Changing a minibinder against an abasic site processing protein

The target was the abasic site processing protein from Cellvibrionales, or possibly one domain of it: MCGRIFVRPEAKTQNLLHQLNLEHFTLPDTPNVAPTEAIPVIHYWEDRLTVSPMRWWLVPSWSDGPNTKFAMFNARIETIASSRAYKGPLKYRRGIVPVSGFVEWKREANKKQPYYFEGQEQSLALAAIWETWRDELLSVSILTQPANTDFAQYHDRMPVMLAGDHITQWLDHSISAEDELASVHGASITLSARAVSTQINNGRVKEWV

The starting design was a 74-residue minibinder: DEKEESIKEILKFLRKYAKKNKGFSIKEVEKLLKKKSSRDLRKLLKMLKNAEKFGFASPRSIQFMFFIFIYKRR

Predicted structure:
Amino acid sequence: MCGRIFVRPEAKTQNLLHQLNLEHFTLPDTPNVAPTEAIPVIHYWEDRLTVSPMRWWLVPSWSDGPNTKFAMFNARIETIASSRAYKGPLKYRRGIVPVSGFVEWKREANKKQPYYFEGQEQSLALAAIWETWRDELLSVSILTQPANTDFAQYHDRMPVMLAGDHITQWLDHSISAEDELASVHGASITLSARAVSTQINNGRVKEWV
Amino acid sequence: DEKEESIKEILKFLRKYAKKNKGFSIKEVEKLLKKKSSRDLRKLLKMLKNAEKFGFASPRSIQFMFFIFIYKRR
């Protein structure tokens, strides 16, 4: 379950924005971002590719408002197309979360050891879906998939990461989301992993790496 | 006028949530807000009010929304 990301204005993250003609945006230095906080989402809004801050916990358009009863900050690709909350966003409201890295917890004996993961050669473009609630709130869920062989030693789930042409294809709503997800399944970006202090469990701890 | 009123309300948000943030000057932010259109300021204010209403306003999240909005070119 991907529940912590780092958004930093490093060259790799800014290069992703430049590739999409979004170089006029500068991301702030926001390590250790937790669900319910705002995260940057690259998406089409009013027929224009842009970056918007969104609540990292999706709020279905038909709901009474935000709640945390279900963990809607992640969307599993195995069930996303049949989910009442996710099927509309999957078809019409796809986005990308530009991250420097993310954290997952590895169970080791009777404790959870956090590890920080980042791309070896590039920043990470996480596949996401978003929603608007009553024209008042933008919210987002990050797609997850089963861990590949290399990541499985740390956790049984990993985020869906996009590279190359998959970045623009994911944002192209004329392409079937299910076909796009099938084509990225099994492809992976090489990740570096390192153990980090359990202080990362506290989302207010800002001094990292 | 309508623009000045939006700036006043946005600055109230910043003083409430973000005034102690490192590297974040409310005076400098006010200068940047004055360069934005009334339409853009109303959009920012709506986003800030929604963040507070729905429980995700914090020093970090408010500053994050602000950086994305302020440094976006027209």
């Amino acid at each position: 379950m991907c529940g912590r990301i780092f958004v930093r204005p490093e060259a790799k993250t800014q290069n992703l924005l430049h590739q999409l003609n979004l170089e006029h945006f500068t991301l702030p230095d926001t390590p250790n971002v937790a669900p319910t906080e705002a995260i940057p989402v690259i998406h089409y809004w009013e027929d224009r590719l842009t970056v918007s801050p969104m609540r990292w916990w999706l709020v279905p358009s038909w709901s009474d408002g935000p709640n945390t009863k279900f963990a809607m900050f992640n969307a599993r690709i195995e069930t996303i197309a049949s989910s009442r909350a996710y099927k509309g966003p999957l078809k019409y409201r796809r986005g990308i979360v530009p991250v420097s890295g993310f954290v997952e917890w590895k169970r080791e004996a009777n404790k959870k050891q956090p590890y920080y993961f980042e791309g070896q050669e590039q920043s990470l473009a996480l596949a996401a879906i978003w929603e608007t609630w009553r024209d008042e709130l933008l919210s987002v869920s990050i797609l997850t998939q089963p861990a590949n062989t290399d990541f499985a030693q740390y956790h049984d789930r990993m985020p869906v990461m996009l590279a190359g042409d998959h970045i623009t294809q994911w944002l192209d709503h004329s392409i079937s989301a299910e076909d796009e997800l099938a084509s990225v399944h099994g492809a992976s970006i090489t990740l570096s992993a390192r153990a980090v202090s359990t202080q990362i469990n506290n989302g207010r701890v800002k001094e990292w790496v | 006028d309508e623009k000045e009123e939006s700036i006043k309300e946005i600055l109230k948000f910043l003083r409430k949530y973000a005034k102690k943030n490192k590297g974040f000057s409310i005076k400098e932010v006010e200068k940047l807000l004055k360069k934005k259109s009334s339409r853009d300021l109303r959009k920012l204010l709506k986003m800030l009010k929604n963040a507070e209403k729905f429980g995700f306003a914090s020093p970090r999240s408010i500053q994050f929304m602000f950086f994305i909005f302020i440094y976006k070119r027209r």

The site combined target strands with the loops beside them. Target F25, P28, A38, I39, P40, V51 and P53 formed a largely nonpolar surface for the binder's fourth helix. Target P66, W133 and L137, with the acidic D135 and E136, faced its third helix. All structures and effects on binding described here were computed, not measured.

The first round tried F56Y. The short version: likely worse binding. Binder F56, in the loop between the third and fourth helices, had rested against target R55 and L137. With tyrosine there, the model could not place the binder reliably. Tyrosine keeps the ring but adds a hydroxyl, which may have been poorly accommodated in this nonpolar contact.

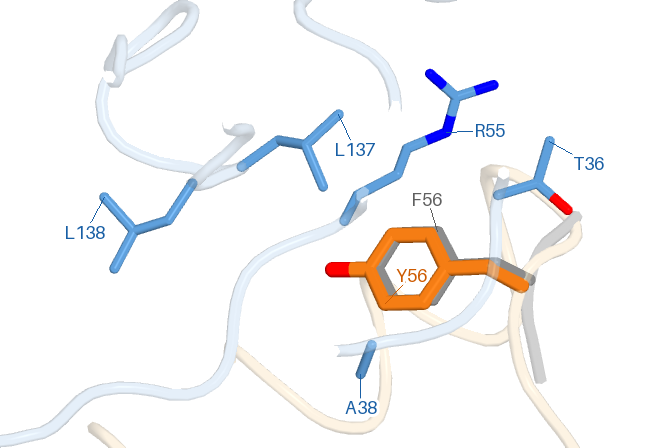
F56Y near target T36, A38, R55 and L137, with the old side chain in gray, the new one in orange and target residues in blue. In every panel, a dashed line is a polar contact in that particular model; the text follows the consensus of the predictions, so the two can differ.

Round two combined K53E and F54P in the third helix. Per the model, the pair probably impaired recognition of the target severely. Binder K53 had formed a salt bridge with target E136, and binder F54 had lain against target P66, W133 and L137. No dependable complex emerged afterward. Glutamate could repel E136, while proline removes the ring and tends to break helices, so either change could have been responsible.

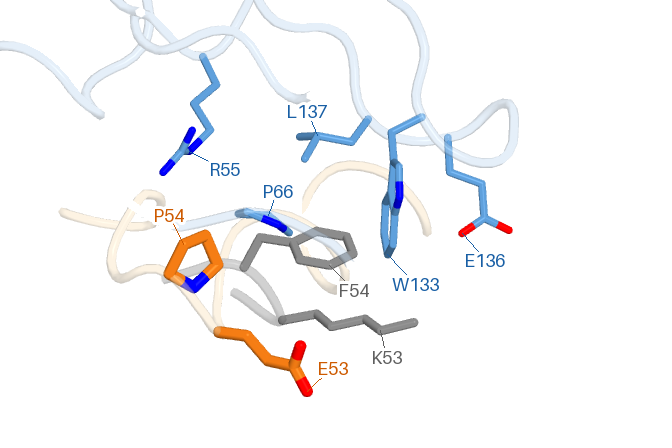
K53E and F54P with target R55, P66, W133, E136 and L137.

Round three tried F56T. With it in place, the target was predicted to be engaged far less well than by the best design so far, still the starting one. The binder's placement again became uncertain. Threonine is short and partly polar, and probably could not cover target R55 and L137 as the phenyl ring had.

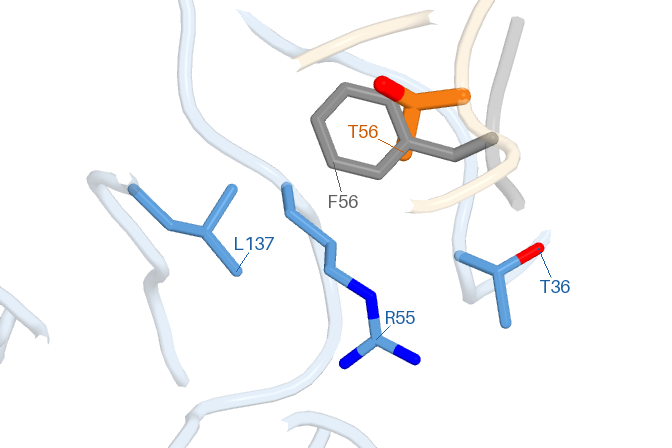
F56T with target T36, R55 and L137.

Round four paired K43Y with S61V. Per the model, binding moved sharply downward. Binder K43, in the third helix, had no lasting contact with the target, and binder S61, in the fourth, only grazed target A38. The variant had no trustworthy docked structure, and those sparse contacts did not explain so large a loss.

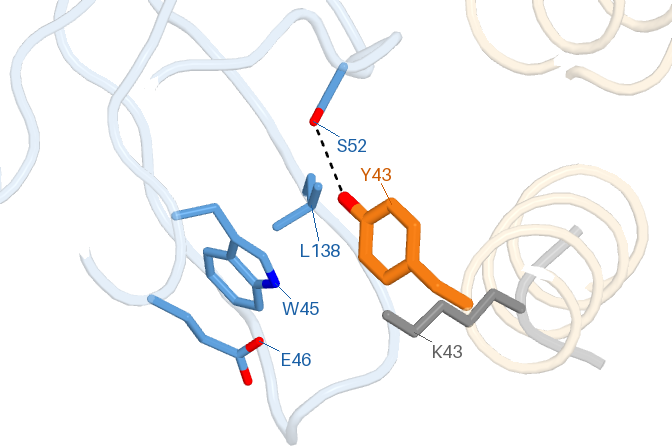
K43Y with target W45, E46, S52 and L138.

Round five brought F54M and Y71K. There was reason to expect much weaker binding, and the model settled on no clear arrangement. Flexible methionine may have been a poor substitute for the flat ring against target P66, W133 and L137. However, binder Y71, in the loop after the fourth helix, had also brushed target H24 and F25, so the loss could not be assigned to one change.

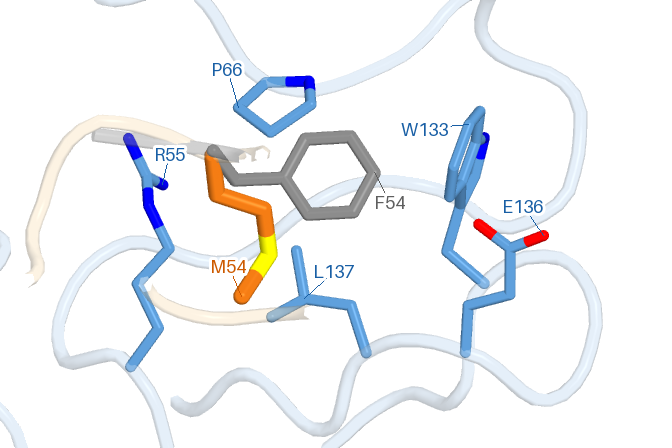
F54M, with the variant laid onto the earlier design's pose, beside target R55, P66, W133, E136 and L137.

Round six tested K43Y alone. The short version: likely worse binding. The complex became uncertain even though binder K43 had no stable contact to lose, leaving the cause unclear. The decline was smaller than in round four, suggesting that S61V had added to the damage there.

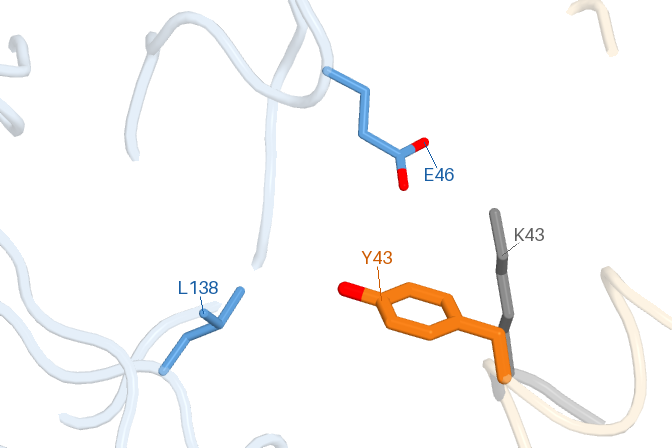
K43Y with target E46 and L138.

Round seven tried F64L in the fourth helix. Per the model, it probably enhanced recognition of the target greatly. Binder F64 had sat against target P28, A38, I39 and P40. Leucine kept all of these and also reached target P53. Elsewhere, binder K46 gained a salt bridge with target D135, binder F56 met target A38, and binder Q63 met target P28, although binder K72 left target F25. The smaller, branched side chain plausibly let the helix settle more snugly. F64L was carried forward.

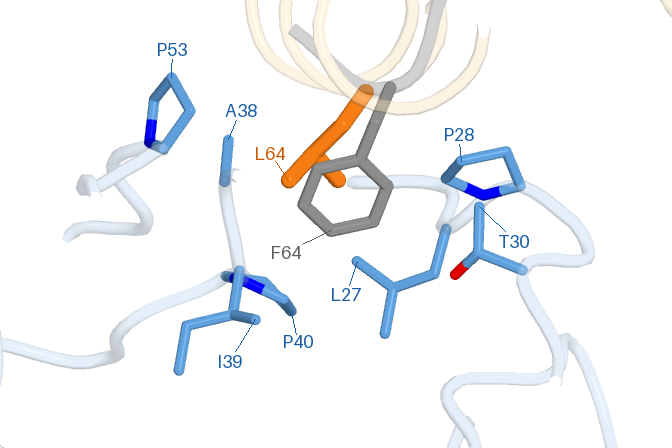
F64L among target L27, P28, T30, A38, I39, P40 and P53.

Round eight introduced R73E near the binder's C terminus. With it in place, the target was predicted to be engaged less well than by the best design so far. Binder R73 had leaned on target H24, with a hydrogen bond between their backbones. Glutamate held no consistent contact, and the binder docked differently. Since glutamate can make the same backbone bond, arginine's length or charge may have helped hold the tail in place.

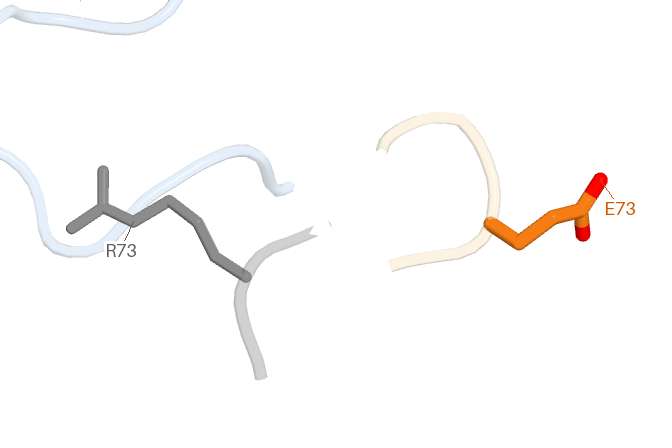
R73E, with the old binder laid onto the new pose and no target residue close enough to be drawn.

Round nine combined R60Q and S61T in the fourth helix. Per the model, binding moved upward. Binder R60 had touched target T30, V33 and K206, formed a salt bridge with E37, and hydrogen-bonded to the backbones of P31, N32 and G203. Glutamine retained only the contacts with T30 and K206 and the bond to P31, and binder F67 lost touch with target L27.

Binder S61 by then hydrogen-bonded to the backbone of target A38. Threonine kept that bond and added nonpolar contact with A38, presumably through its methyl group. The valine tried earlier has a similar shape but lacks the hydroxyl for this bond. Neither R60Q nor S61T was tested alone, so the credit belonged to the pair, and both were carried forward with F64L.

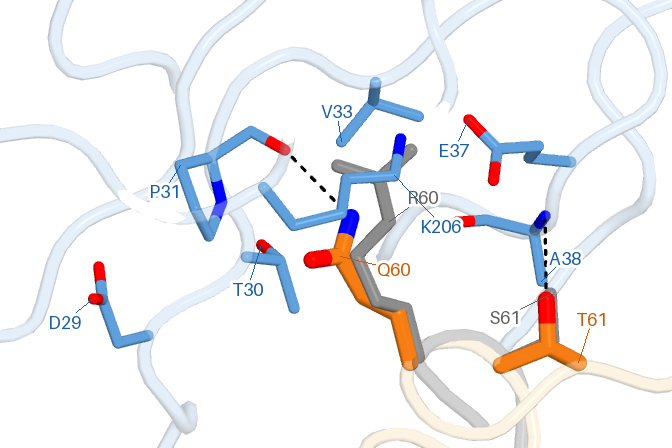
R60Q and S61T with target T30, P31, V33, E37, A38 and K206.

Round ten tried F54Y. There was reason to expect binding neither stronger nor weaker. Tyrosine preserved the ring's contacts with target P66, W133 and L137, and added contact and a hydrogen bond with target E136. Binder S58 gained a hydrogen bond to target E37, while binder F56 lost target A38. Exposed hydrogen bonds often gain little because they replace bonds to water, which may explain the even result. The best design so far kept F54.

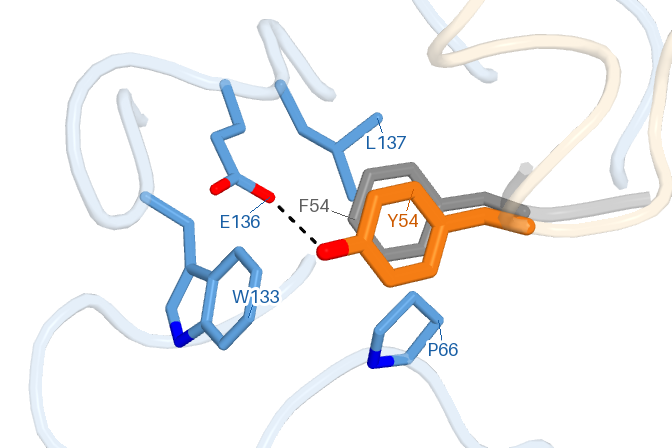
F54Y with target P66, W133, E136 and L137.

Round eleven tested I68F in the fourth helix. The short version: likely much worse binding. Binder I68 had fitted against target F25, V51, S52 and P53. Phenylalanine gave up S52 and reached L27 and P40. Binder S58 gained its bond to target E37, but binder K46 lost its salt bridge with target D135, binder M47 left target P53, and binder F56 left target A38. The bulkier ring may have shifted the binder, gaining local contact at the expense of the wider fit.

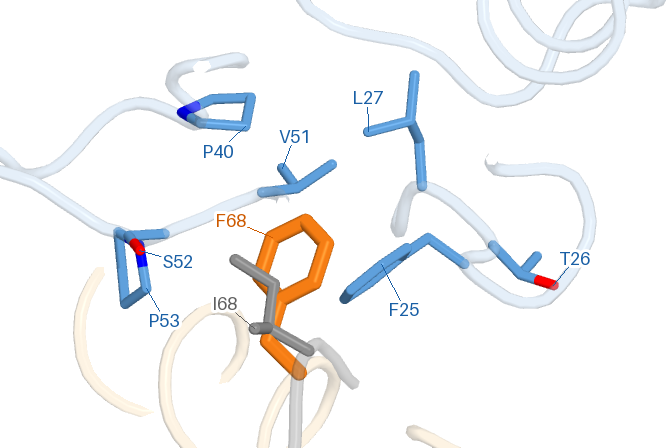
I68F among target F25, L27, P40, V51, S52 and P53.

Round twelve put F54Y and I68F together. Per the model, they probably impaired recognition of the target. Binder Y54 again hydrogen-bonded to target E136, and binder F68 again traded target S52 for L27 and P40. The binder's S58 bond appeared, but its K46 salt bridge and the contacts of F56 with target A38 and Q63 with target P28 disappeared. Tyrosine seemed to soften the cost of I68F without cancelling it, and neither change was kept.

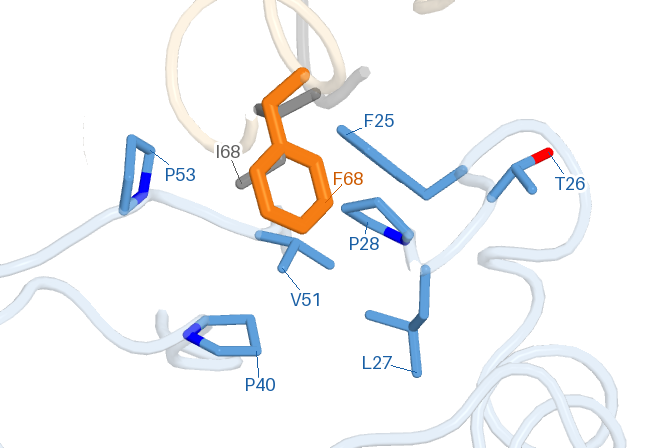
I68F, in the variant also carrying F54Y, among target F25, L27, P28, P40, V51 and P53.

Round thirteen tried F56N. With it in place, the target was predicted to be engaged less well than by the best design so far. Binder F56 had covered target A38, R55 and L137, whereas asparagine only skimmed T36 and R55. Taken with the tyrosine and threonine results, this suggested that the position needed both bulk and a wholly nonpolar side chain.

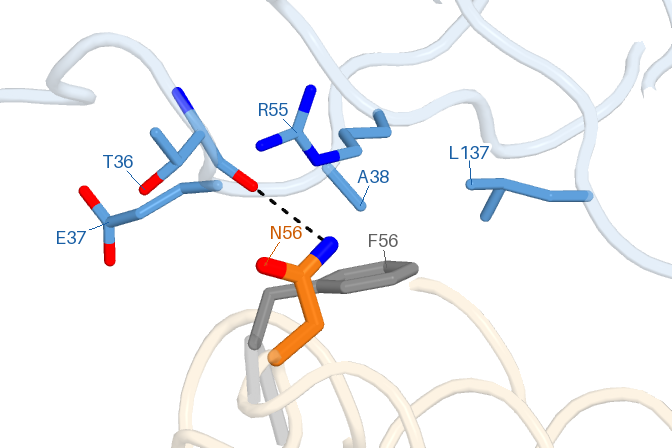
F56N with target T36, E37, A38, R55 and L137.

Round fourteen introduced F67E in the fourth helix. Per the model, binding moved downward. Binder F67 had lain across target T26 and P28. Glutamate kept only P28, and binder F56 lost target A38. Aromatic rings stack well against proline, and a charged side chain probably made a poorer cover for this loop.

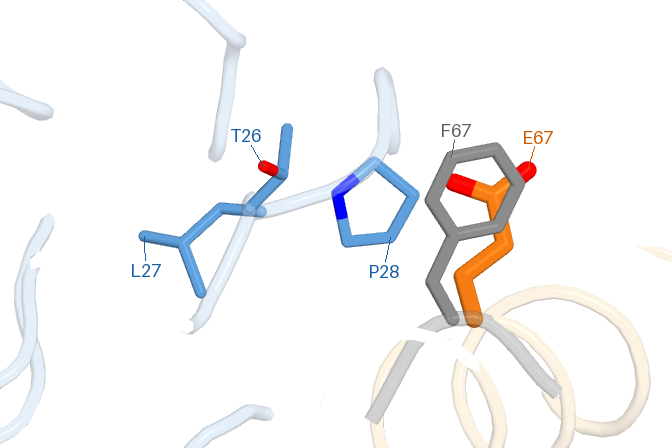
F67E with target T26, L27 and P28.

Round fifteen paired N50F with Q63E. There was reason to expect far weaker binding. Binder N50, in the third helix, had touched target E136 and hydrogen-bonded to its backbone. Phenylalanine kept the contact but could not make the bond. Binder Q63 had rested on target P28, whereas glutamate barely reached P28 and the acidic D29, which may have repelled it.

Binder K46 came to lie against target E136 but lost its hydrogen bond and salt bridge with D135, and binder K53 lost its salt bridge with E136. The unravelling of this polar network was a plausible cause, though the two changes were not separated.

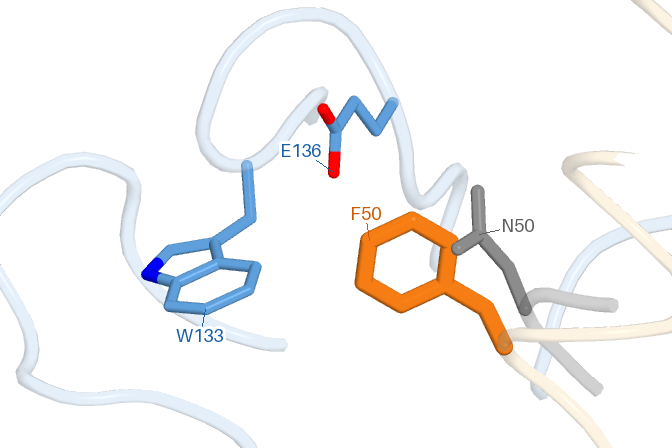
N50F with target W133 and E136.

Round sixteen combined K31R and I68F. The short version: likely much worse binding. Binder position 31, in the second helix, stayed clear of the target with either residue. Binder F68 once more exchanged target S52 for L27 and P40. Binder K46 touched target E136 but lost its salt bridge with D135, and binder F56 lost target A38. This resembled I68F alone, with no sign that K31R compensated.

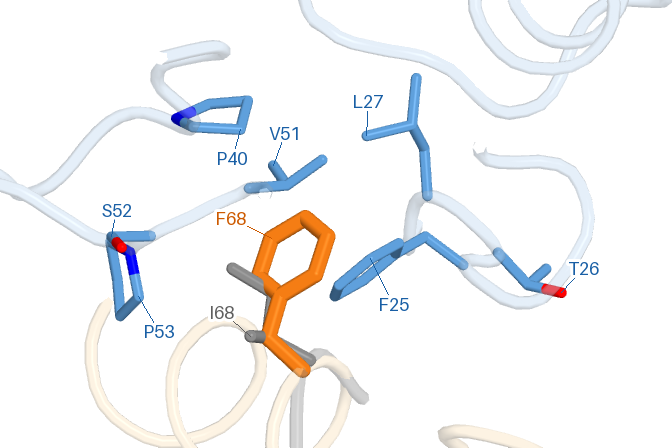
I68F, in the variant also carrying K31R, among target F25, L27, P40, V51, S52 and P53.

The best design overall came from round nine and carried R60Q, S61T and F64L. It was predicted to bind far better than the start, with a confidently modelled interface: DEKEESIKEILKFLRKYAKKNKGFSIKEVEKLLKKKSSRDLRKLLKMLKNAEKFGFASPQTIQLMFFIFIYKRR

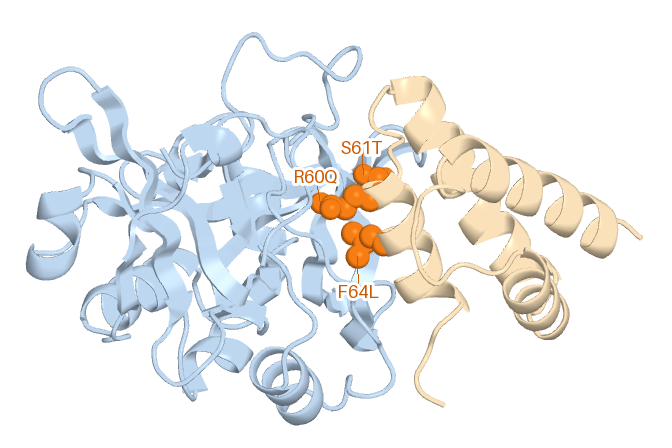
The final complex, with the target in pale blue, the binder in pale orange and the side chains that differ from the start as orange spheres.

For this target, the predictions favored a fourth helix with medium-sized aliphatic side chains at its center: binder L64 against target P28, A38, I39, P40 and P53, and binder I68 against target F25, V51, S52 and P53. Phenylalanine fared worse at both positions. Rings were favored on the flanks, with phenylalanine or tyrosine at binder position 54 against target P66, W133 and L137, phenylalanine at 56 against target R55 and L137, and phenylalanine at 67 over target P28.

Around these, the predictions favored binder Q60 and T61 together, bonding to the backbones of target P31 and A38, and retaining binder K46, N50 and K53 beside target D135 and E136. They argued against polar replacements at binder position 56, glutamate at 67 or 73, and tyrosine at 43. Glutamate at 53 or 63 and phenylalanine at 50 also looked risky, though each was tried only alongside another change.